A phenylalanine, flanked by leucine and threonine and close to the charged face of a neighbouring helix, marks the site on the enamine deaminase RidA from Emticicia against which this 84-residue minibinder is modelled. All structures and binding effects described here come from computation rather than measurement.

Target sequence: MITVQVSGSLQPAGHYAHAVVSNGLVFTSGILPIKIKTSEKLPVESGIEEQAAVVFDNLKQILAEAGSDATKVVKTTVYITDGNHWGVVNQLYATFFGNHKPARSIIPVKELHFGYQIELEAVAEL

Starting binder: SNEYSGEGSFDLYEQENPKNFIKKAKELIAKFRQTGEEKYLIEANELLRGLVALAKVMGEEDLLKEGKALLAEVNALLKKYFPQ

Folding the sequences together gives this model.
Amino acid sequence: MITVQVSGSLQPAGHYAHAVVSNGLVFTSGILPIKIKTSEKLPVESGIEEQAAVVFDNLKQILAEAGSDATKVVKTTVYITDGNHWGVVNQLYATFFGNHKPARSIIPVKELHFGYQIELEAVAEL
Amino acid sequence: SNEYSGEGSFDLYEQENPKNFIKKAKELIAKFRQTGEEKYLIEANELLRGLVALAKVMGEEDLLKEGKALLAEVNALLKKYFPQ
């Protein structure tokens, strides 16, 4: 089992790795709209598209650090706090993955940490 | 991307060309002009908002410029034909 931290990033504030690699699979932690290299938090009032874009850019960096990429993602779970955001989130998701279609859940939740509107976790192959 | 032959040992994934999303947005606008149906502008708006946000975060300056121009066009059409 190998823990993954994006090169040049600060240590996570909590007790977690950016991802764990085990048995040829990459398991990411929950990814929030906090820029992974700088730990810069987007304001919680930022639009859903800006929050989602940071989340997916973080995913790209974590996958690259683990030796994977977006085409190797097998499962995603996307947590949103407002069901009205489904359309924009779905389109941004499709833009990020292109022709690749991971197994997907988009789950409405009441609240996310810091009051963010989106969080994502993923499983990928190496 | 035009070489997709289905699944198997010879299948290749090509990275989605960013220009394909610009093309899709233009097709949705064209479908609106052909049918008059708001749903095509709504879909284009959602696509372009996501594309612009991703292009900005990832430093894709040419894509950002094109996406912003199309988003402005879609929003103008929405305002003109489907005002609140």

At the start, binder helix 2 supplies most of the interface. Its L54 rests among target A53, L92, T95 and F96, and its R49 forms a salt bridge with target E49. From binder helix 1, F21 lies against target A94 and T95, and E16 hydrogen-bonds to target N99. Each step makes substitutions in the best binder so far, called the template, and is judged against it.

Step 1 is E14L/M58E, annotated by prediction as strongly affinity-reducing. Binder E14 has no stable partner, while M58 lies against target D57 and F96, and the variant cannot be placed reliably. A carboxylate beside an aspartate and an aromatic ring may be a poor fit in this pose, but the two substitutions are not separated here. The starting design remains the template.

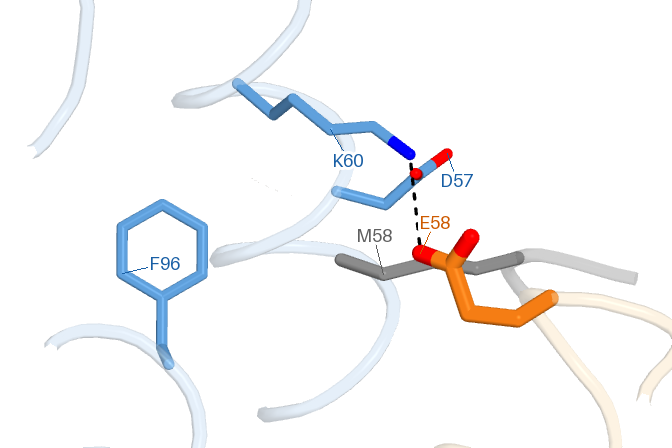
M58E near target D57, K60 and F96, with the old side chain gray, the new one orange and target residues blue. Throughout, dashed lines are the polar contacts of just the one model drawn; the text counts only contacts that most of the models share.

In step 2, binding is evaluated for A53L/L54F, which is predicted to hurt it badly. In the template, binder A53 sits against target E49, and binder L54 occupies the patch around target L92 and F96. With both side chains enlarged, no dependable binding mode emerges. Crowding of this closely fitted helix face is a plausible cause, from either position or both.

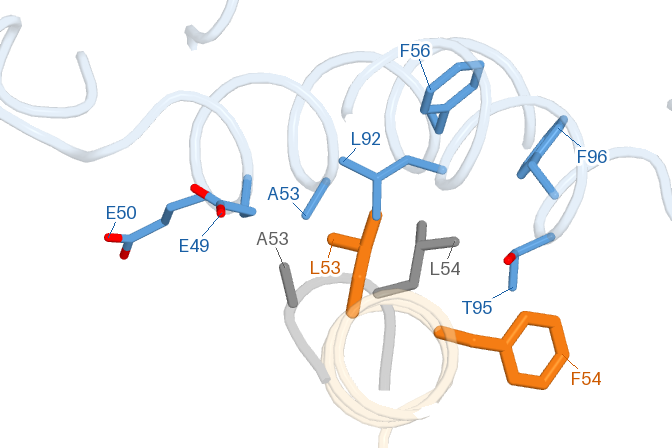
A53L/L54F with target E49, A53, L92, T95 and F96.

Given E46Q in step 3, the expectation is for essentially unaltered binding. Glutamine lies against target G87, V88 and Q91 just as glutamate does. These partners are uncharged, which may be why an amide of similar shape serves as well as the acid. The substitution is not kept.

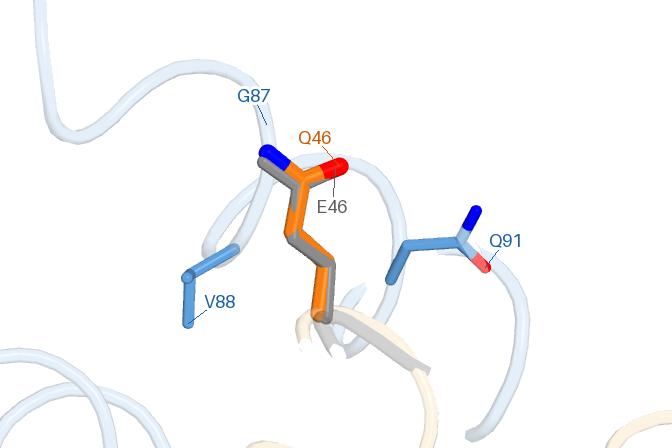
E46Q beside target G87, V88 and Q91.

In step 4, M58E alone is predicted to reduce affinity relative to the template. The methionine's contacts with target D57 and F96 give way to an uncertain placement, consistent with lost nonpolar contact and uncompensated charge repulsion in this pose. The loss is smaller than in step 1, suggesting that E14L adds to the cost on the starting design.

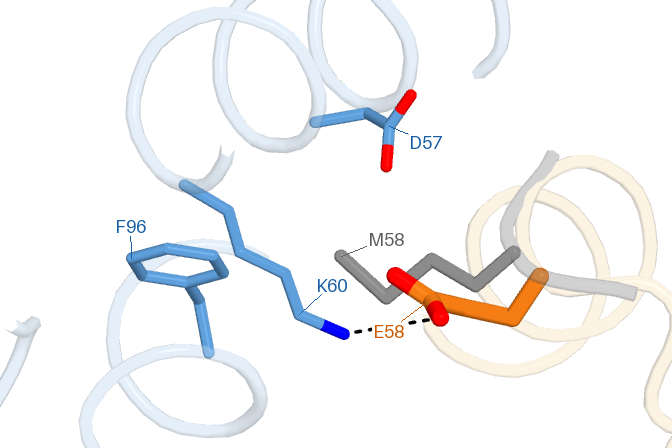
M58E with target D57, K60 and F96.

The computed annotation for step 5, S5T/F21K, is affinity-enhancing. Binder position 5, in a loop, makes no lasting contact as serine or threonine. Binder F21 touches target A94 and T95, whereas K21 keeps only T95, and the binder shifts on the target. Position 21 is the likelier contributor because it is at the interface, but neither substitution is isolated and the contacts do not explain the gain. Both enter the template.

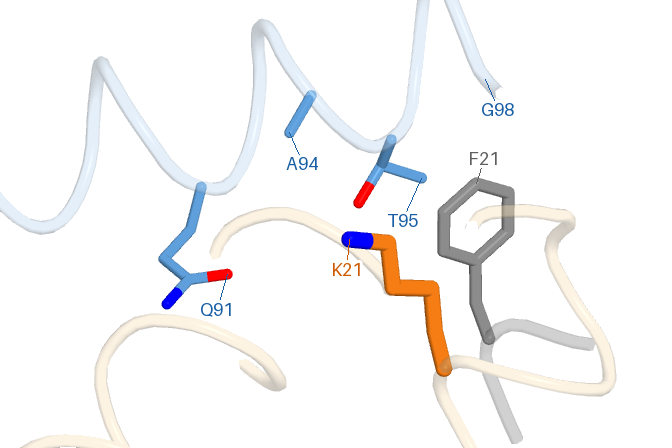
F21K near target Q91, A94, T95 and G98.

Step 6 evaluates A53V, which greatly hurts predicted binding. Binder A53 rests against target E49, and with valine in its place the complex has no trustworthy arrangement. Together with the leucine in step 2, this suggests room for little more than a methyl group. Valine's lower preference for helices could add to the penalty.

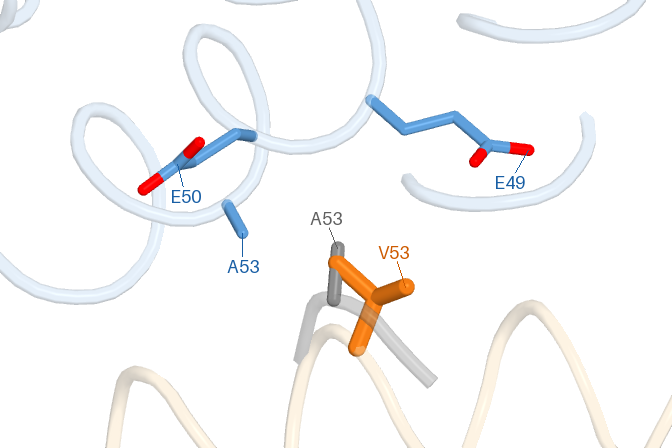
Binder A53V facing target E49, E50 and A53.

With K21L in step 7, binding is expected to be diminished. Leucine touches target T95 as lysine does, but elsewhere binder L54 loses its contact with target F96. The cost may therefore come from a disturbance of the central nonpolar patch more than from the local contact. The template keeps its lysine.

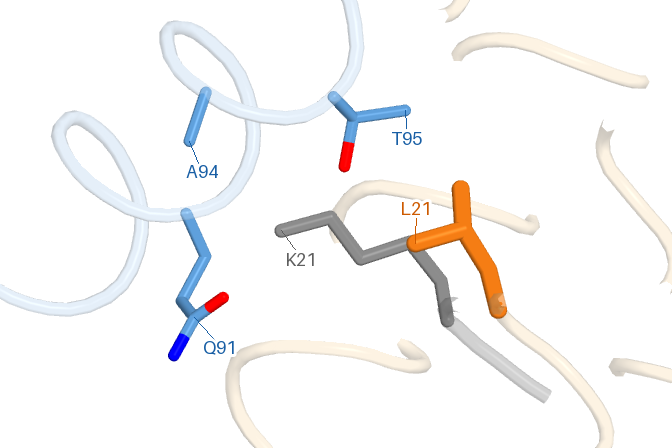
K21L beside target Q91, A94 and T95.

In step 8, K21A/E46Q is predicted to reduce affinity sharply compared with the template. Binder A21 only grazes target T95, and Q46 keeps target V88 but loses G87. The pose moves, bringing binder V57 onto target V54 and taking binder L54 off target F96. That last loss echoes step 7 and may matter here too. E46Q is neutral on the starting design, but neither substitution is tested alone on this template, so the blame cannot be assigned.

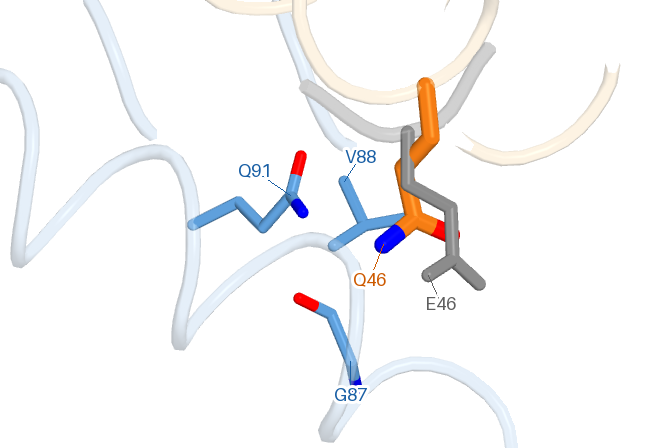
E46Q with target G87, V88 and Q91.

Step 9, P18M, has a predicted annotation of strongly affinity-enhancing. Binder P18 has no steady partner, and methionine merely brushes target T95. The larger changes lie elsewhere, as the binder settles into a new pose: its F10 meets target D69, its D11 forms a salt bridge with target K60, and its Y13 reaches target T71, while its E46 leaves target V88.

Proline lacks a backbone amide hydrogen and constrains helix geometry, so its removal plausibly lets more of helix 1 lie along the target. P18M is carried forward.

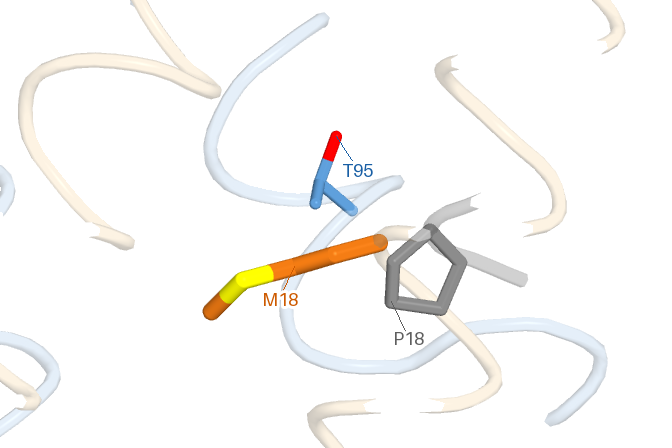
P18M next to target T95.

Binding is next evaluated for E43G/R49K in step 10, and is predicted to suffer heavily. Binder E43 skims target Q91, a contact that glycine lacks. Binder K49 preserves arginine's contact and salt bridge with target E49 but no longer reaches target V88. Glycine may destabilize helix 2, and lysine may cover the surface less well than arginine's broad guanidinium group. Either could account for the result, and neither is kept.

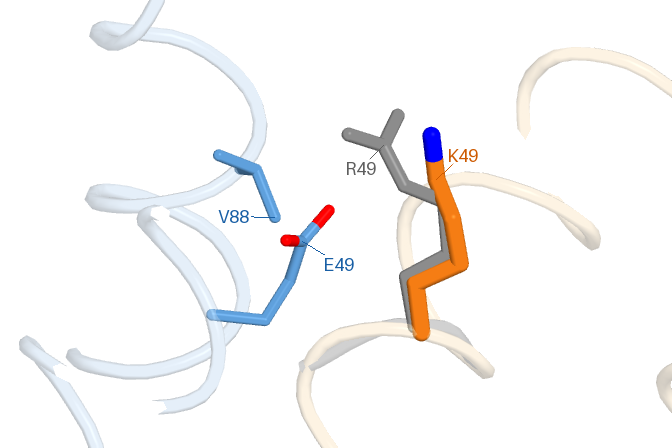
Binder R49K with target E49 and V88.

Given K21A alone in step 11, improved binding is expected. In the current pose, binder K21 lies against target A94 and T95, and alanine retains T95. The contacts offer no clear reason for the gain, although alanine favors a helix and has no flexible side chain to immobilize. The contrast with step 8 could reflect the pose that follows P18M, the absence of E46Q, or both. K21A joins the template.

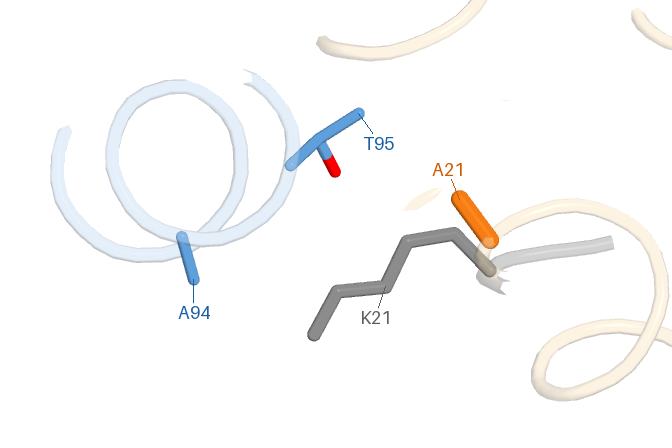
K21A beside target A94 and T95.

Step 12 repeats E14L/M58E, which is predicted to enhance affinity over the present template. Binder E14 lies against target K60 and F96, and leucine keeps just F96, a more natural partner for a nonpolar side chain. Binder E58 gives up methionine's packing against target D57 and F96 and forms a salt bridge with target K60, despite sitting near the like charge of D57. Binder E7 also gains target K60 and A64, and binder F10 gains target T71, while binder A21 and V57 lose target T95 and V54, respectively.

One reading is that the two positions trade roles, with leucine covering the ring and the new glutamate pairing with the lysine. The same pair does very poorly in step 1, so the exchange probably depends on helix 1 having moved into place. Both substitutions are carried forward.

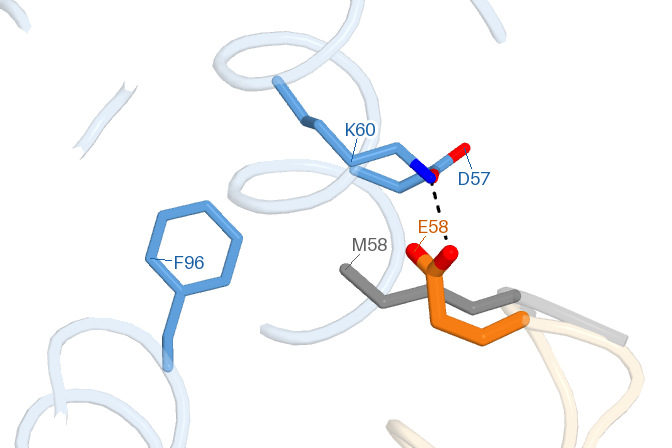
M58E among target D57, K60 and F96.

For G8S in step 13, the computed annotation is affinity-neutral. Neither glycine nor serine at this helix 1 position holds a contact with the target. Binder E7 stops resting against target K60 and A64 without evident cost, which suggests that this packing is peripheral. The template is unchanged.

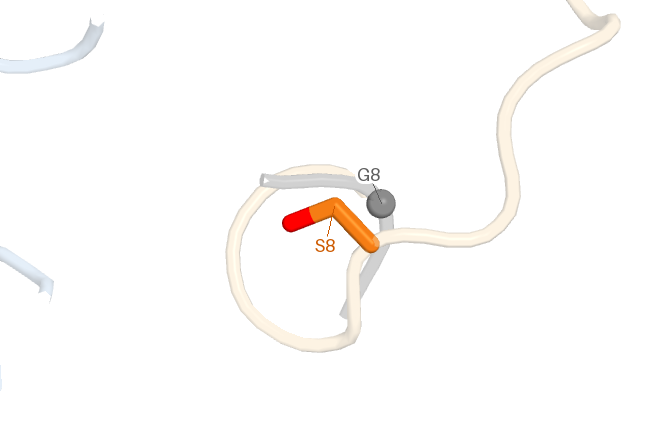
G8S in the binder, with no target residue near enough to draw.

Step 14 evaluates E46D, which neither helps nor hurts modelled binding appreciably. The shorter acid keeps target G87 and V88 and adds Q91, while binder E7 again slips off target K60 and A64. As with glutamine in step 3, this position seems to accept related polar side chains. The template retains glutamate.

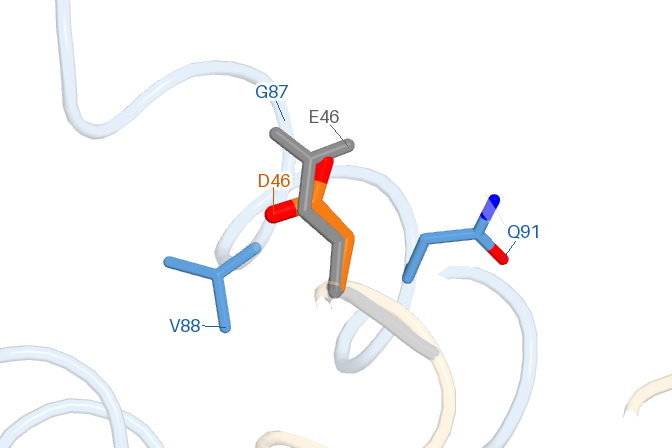
E46D beside target G87, V88 and Q91.

With M18I/L54R in step 15, the expectation is greatly diminished binding. Isoleucine, like methionine, makes only glancing contact with target T95. Binder L54 touches target A53, L92, T95 and F96, of which arginine retains only F96. Binder F10 also loses target F96, and binder E7 loses target K60 and A64, although binder L14 gains target K60 and binder N17 gains target T95. A long, charged side chain in the largely nonpolar patch is the likeliest cause, but a contribution from M18I cannot be excluded.

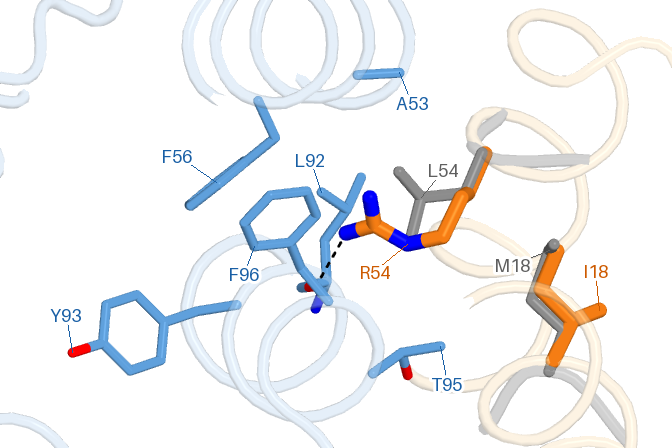
M18I/L54R with target A53, F56, L92, Y93, T95 and F96.

In step 16, Y13R/E46D is predicted to roughly preserve the template's affinity. Binder Y13 lies against target T71 and F97 and hydrogen-bonds to the backbone of target F97, N99 and H100, whereas arginine keeps only T71. Binder D46 again adds target Q91. Since E46D alone is neutral, the tyrosine's hydrogen bonds appear to bring little net benefit, perhaps because water can satisfy the same backbone groups. The pair is not adopted.

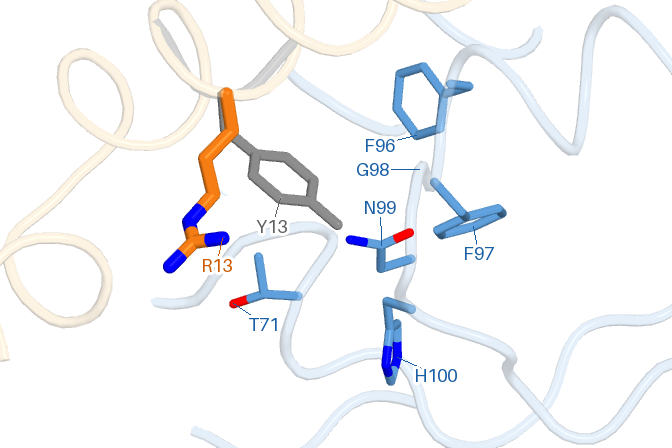
Y13R near target T71, F97, N99 and H100.

Step 17, G50Y, is annotated by prediction as strongly affinity-reducing. Binder G50 lightly touches target V88 and L92, and the tyrosine variant finds no convincing placement. The lack of a side chain probably lets helix 2 approach the target closely, in which case an aromatic ring would wedge the surfaces apart. Glycine stays.

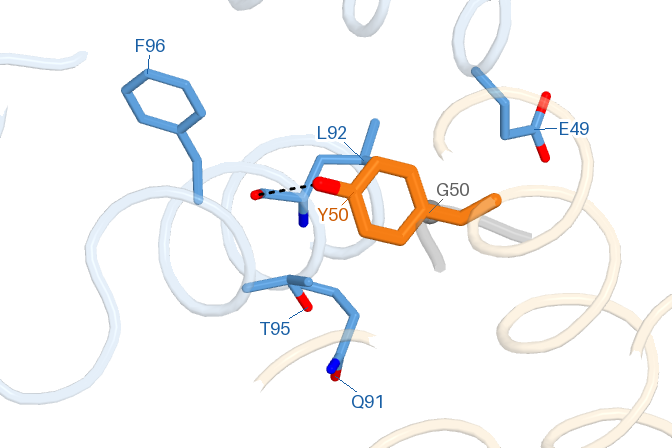
G50Y facing target E49, Q91, L92, T95 and F96.

In step 18, binding is evaluated for T5D, with no clear help or harm predicted. Binder T5 just reaches target D69 and K72 from its loop, and aspartate holds no steady contact with either. So slight an interaction seems to leave little to lose, and the template keeps threonine.

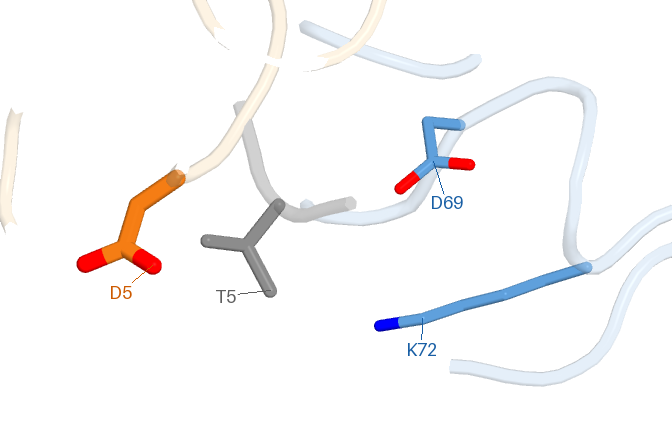
T5D near target D69 and K72.

Given Y4R/Y13V in step 19, binding is expected to be about the same. Binder Y4 loses target T71 on becoming arginine, and valine gives up all of binder Y13's contacts, including its hydrogen bonds to the target backbone. Packing also lapses between binder E7 and target K60, and between binder R49 and target E49. The contacts do not explain why these losses cost so little, though the result agrees with step 16 that binder Y13 is replaceable. Neither substitution is retained.

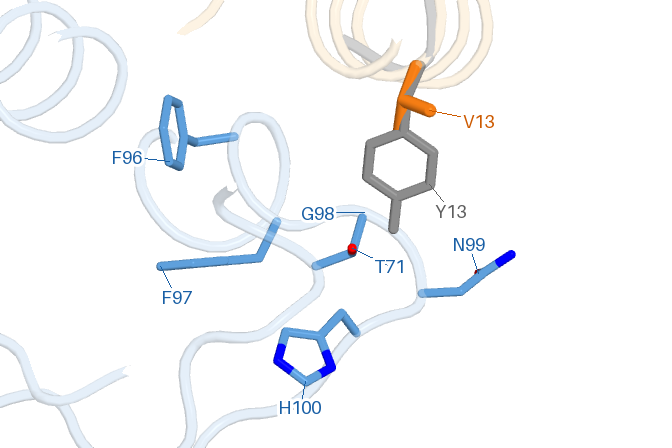
Y13V with target T71, F97, N99 and H100.

The best design overall is the template from step 12, which carries S5T/E14L/P18M/F21A/M58E relative to the start. Its interface is modelled with confidence, and its predicted binding is far better than that of the starting design.

Final binder: SNEYTGEGSFDLYLQENMKNAIKKAKELIAKFRQTGEEKYLIEANELLRGLVALAKVEGEEDLLKEGKALLAEVNALLKKYFPQ

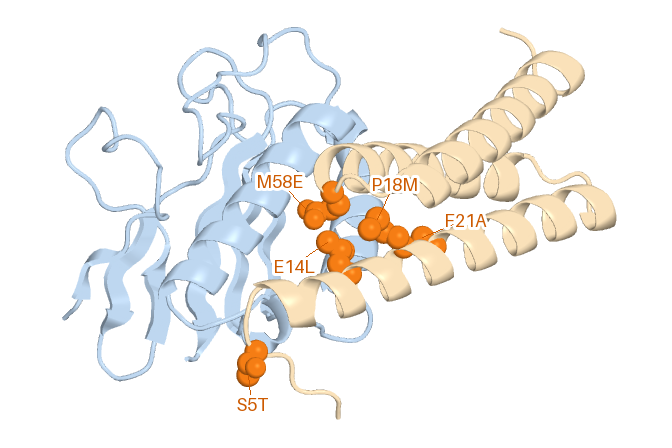
The whole final complex, with the target pale blue, the binder pale orange and side chains that differ from the start as orange spheres.

Against this target, the predictions favor a closely fitted helix 2, with binder L54 in the patch formed by target A53, L92, T95 and F96, and very small residues at binder G50 and A53. Binder R49 spans target E49 and V88, and is best left in place on the evidence of a paired substitution. They also favor a helix 1 with methionine in place of proline at binder position 18 and, in the resulting pose, alanine at 21. In that arrangement, nonpolar binder F10 and L14 cover target F96, while acidic binder E7, D11 and E58 pair with target K60.

Binder positions 4, 5, 8, 13 and 46 look more forgiving. The predictions argue against added bulk at binder 50 or 53 and, less certainly because the substitutions come in pairs, against phenylalanine or arginine at 54 and glycine at 43. They disfavor binder E58 in the starting pose, and support it only alongside L14, once helix 1 lies along the target.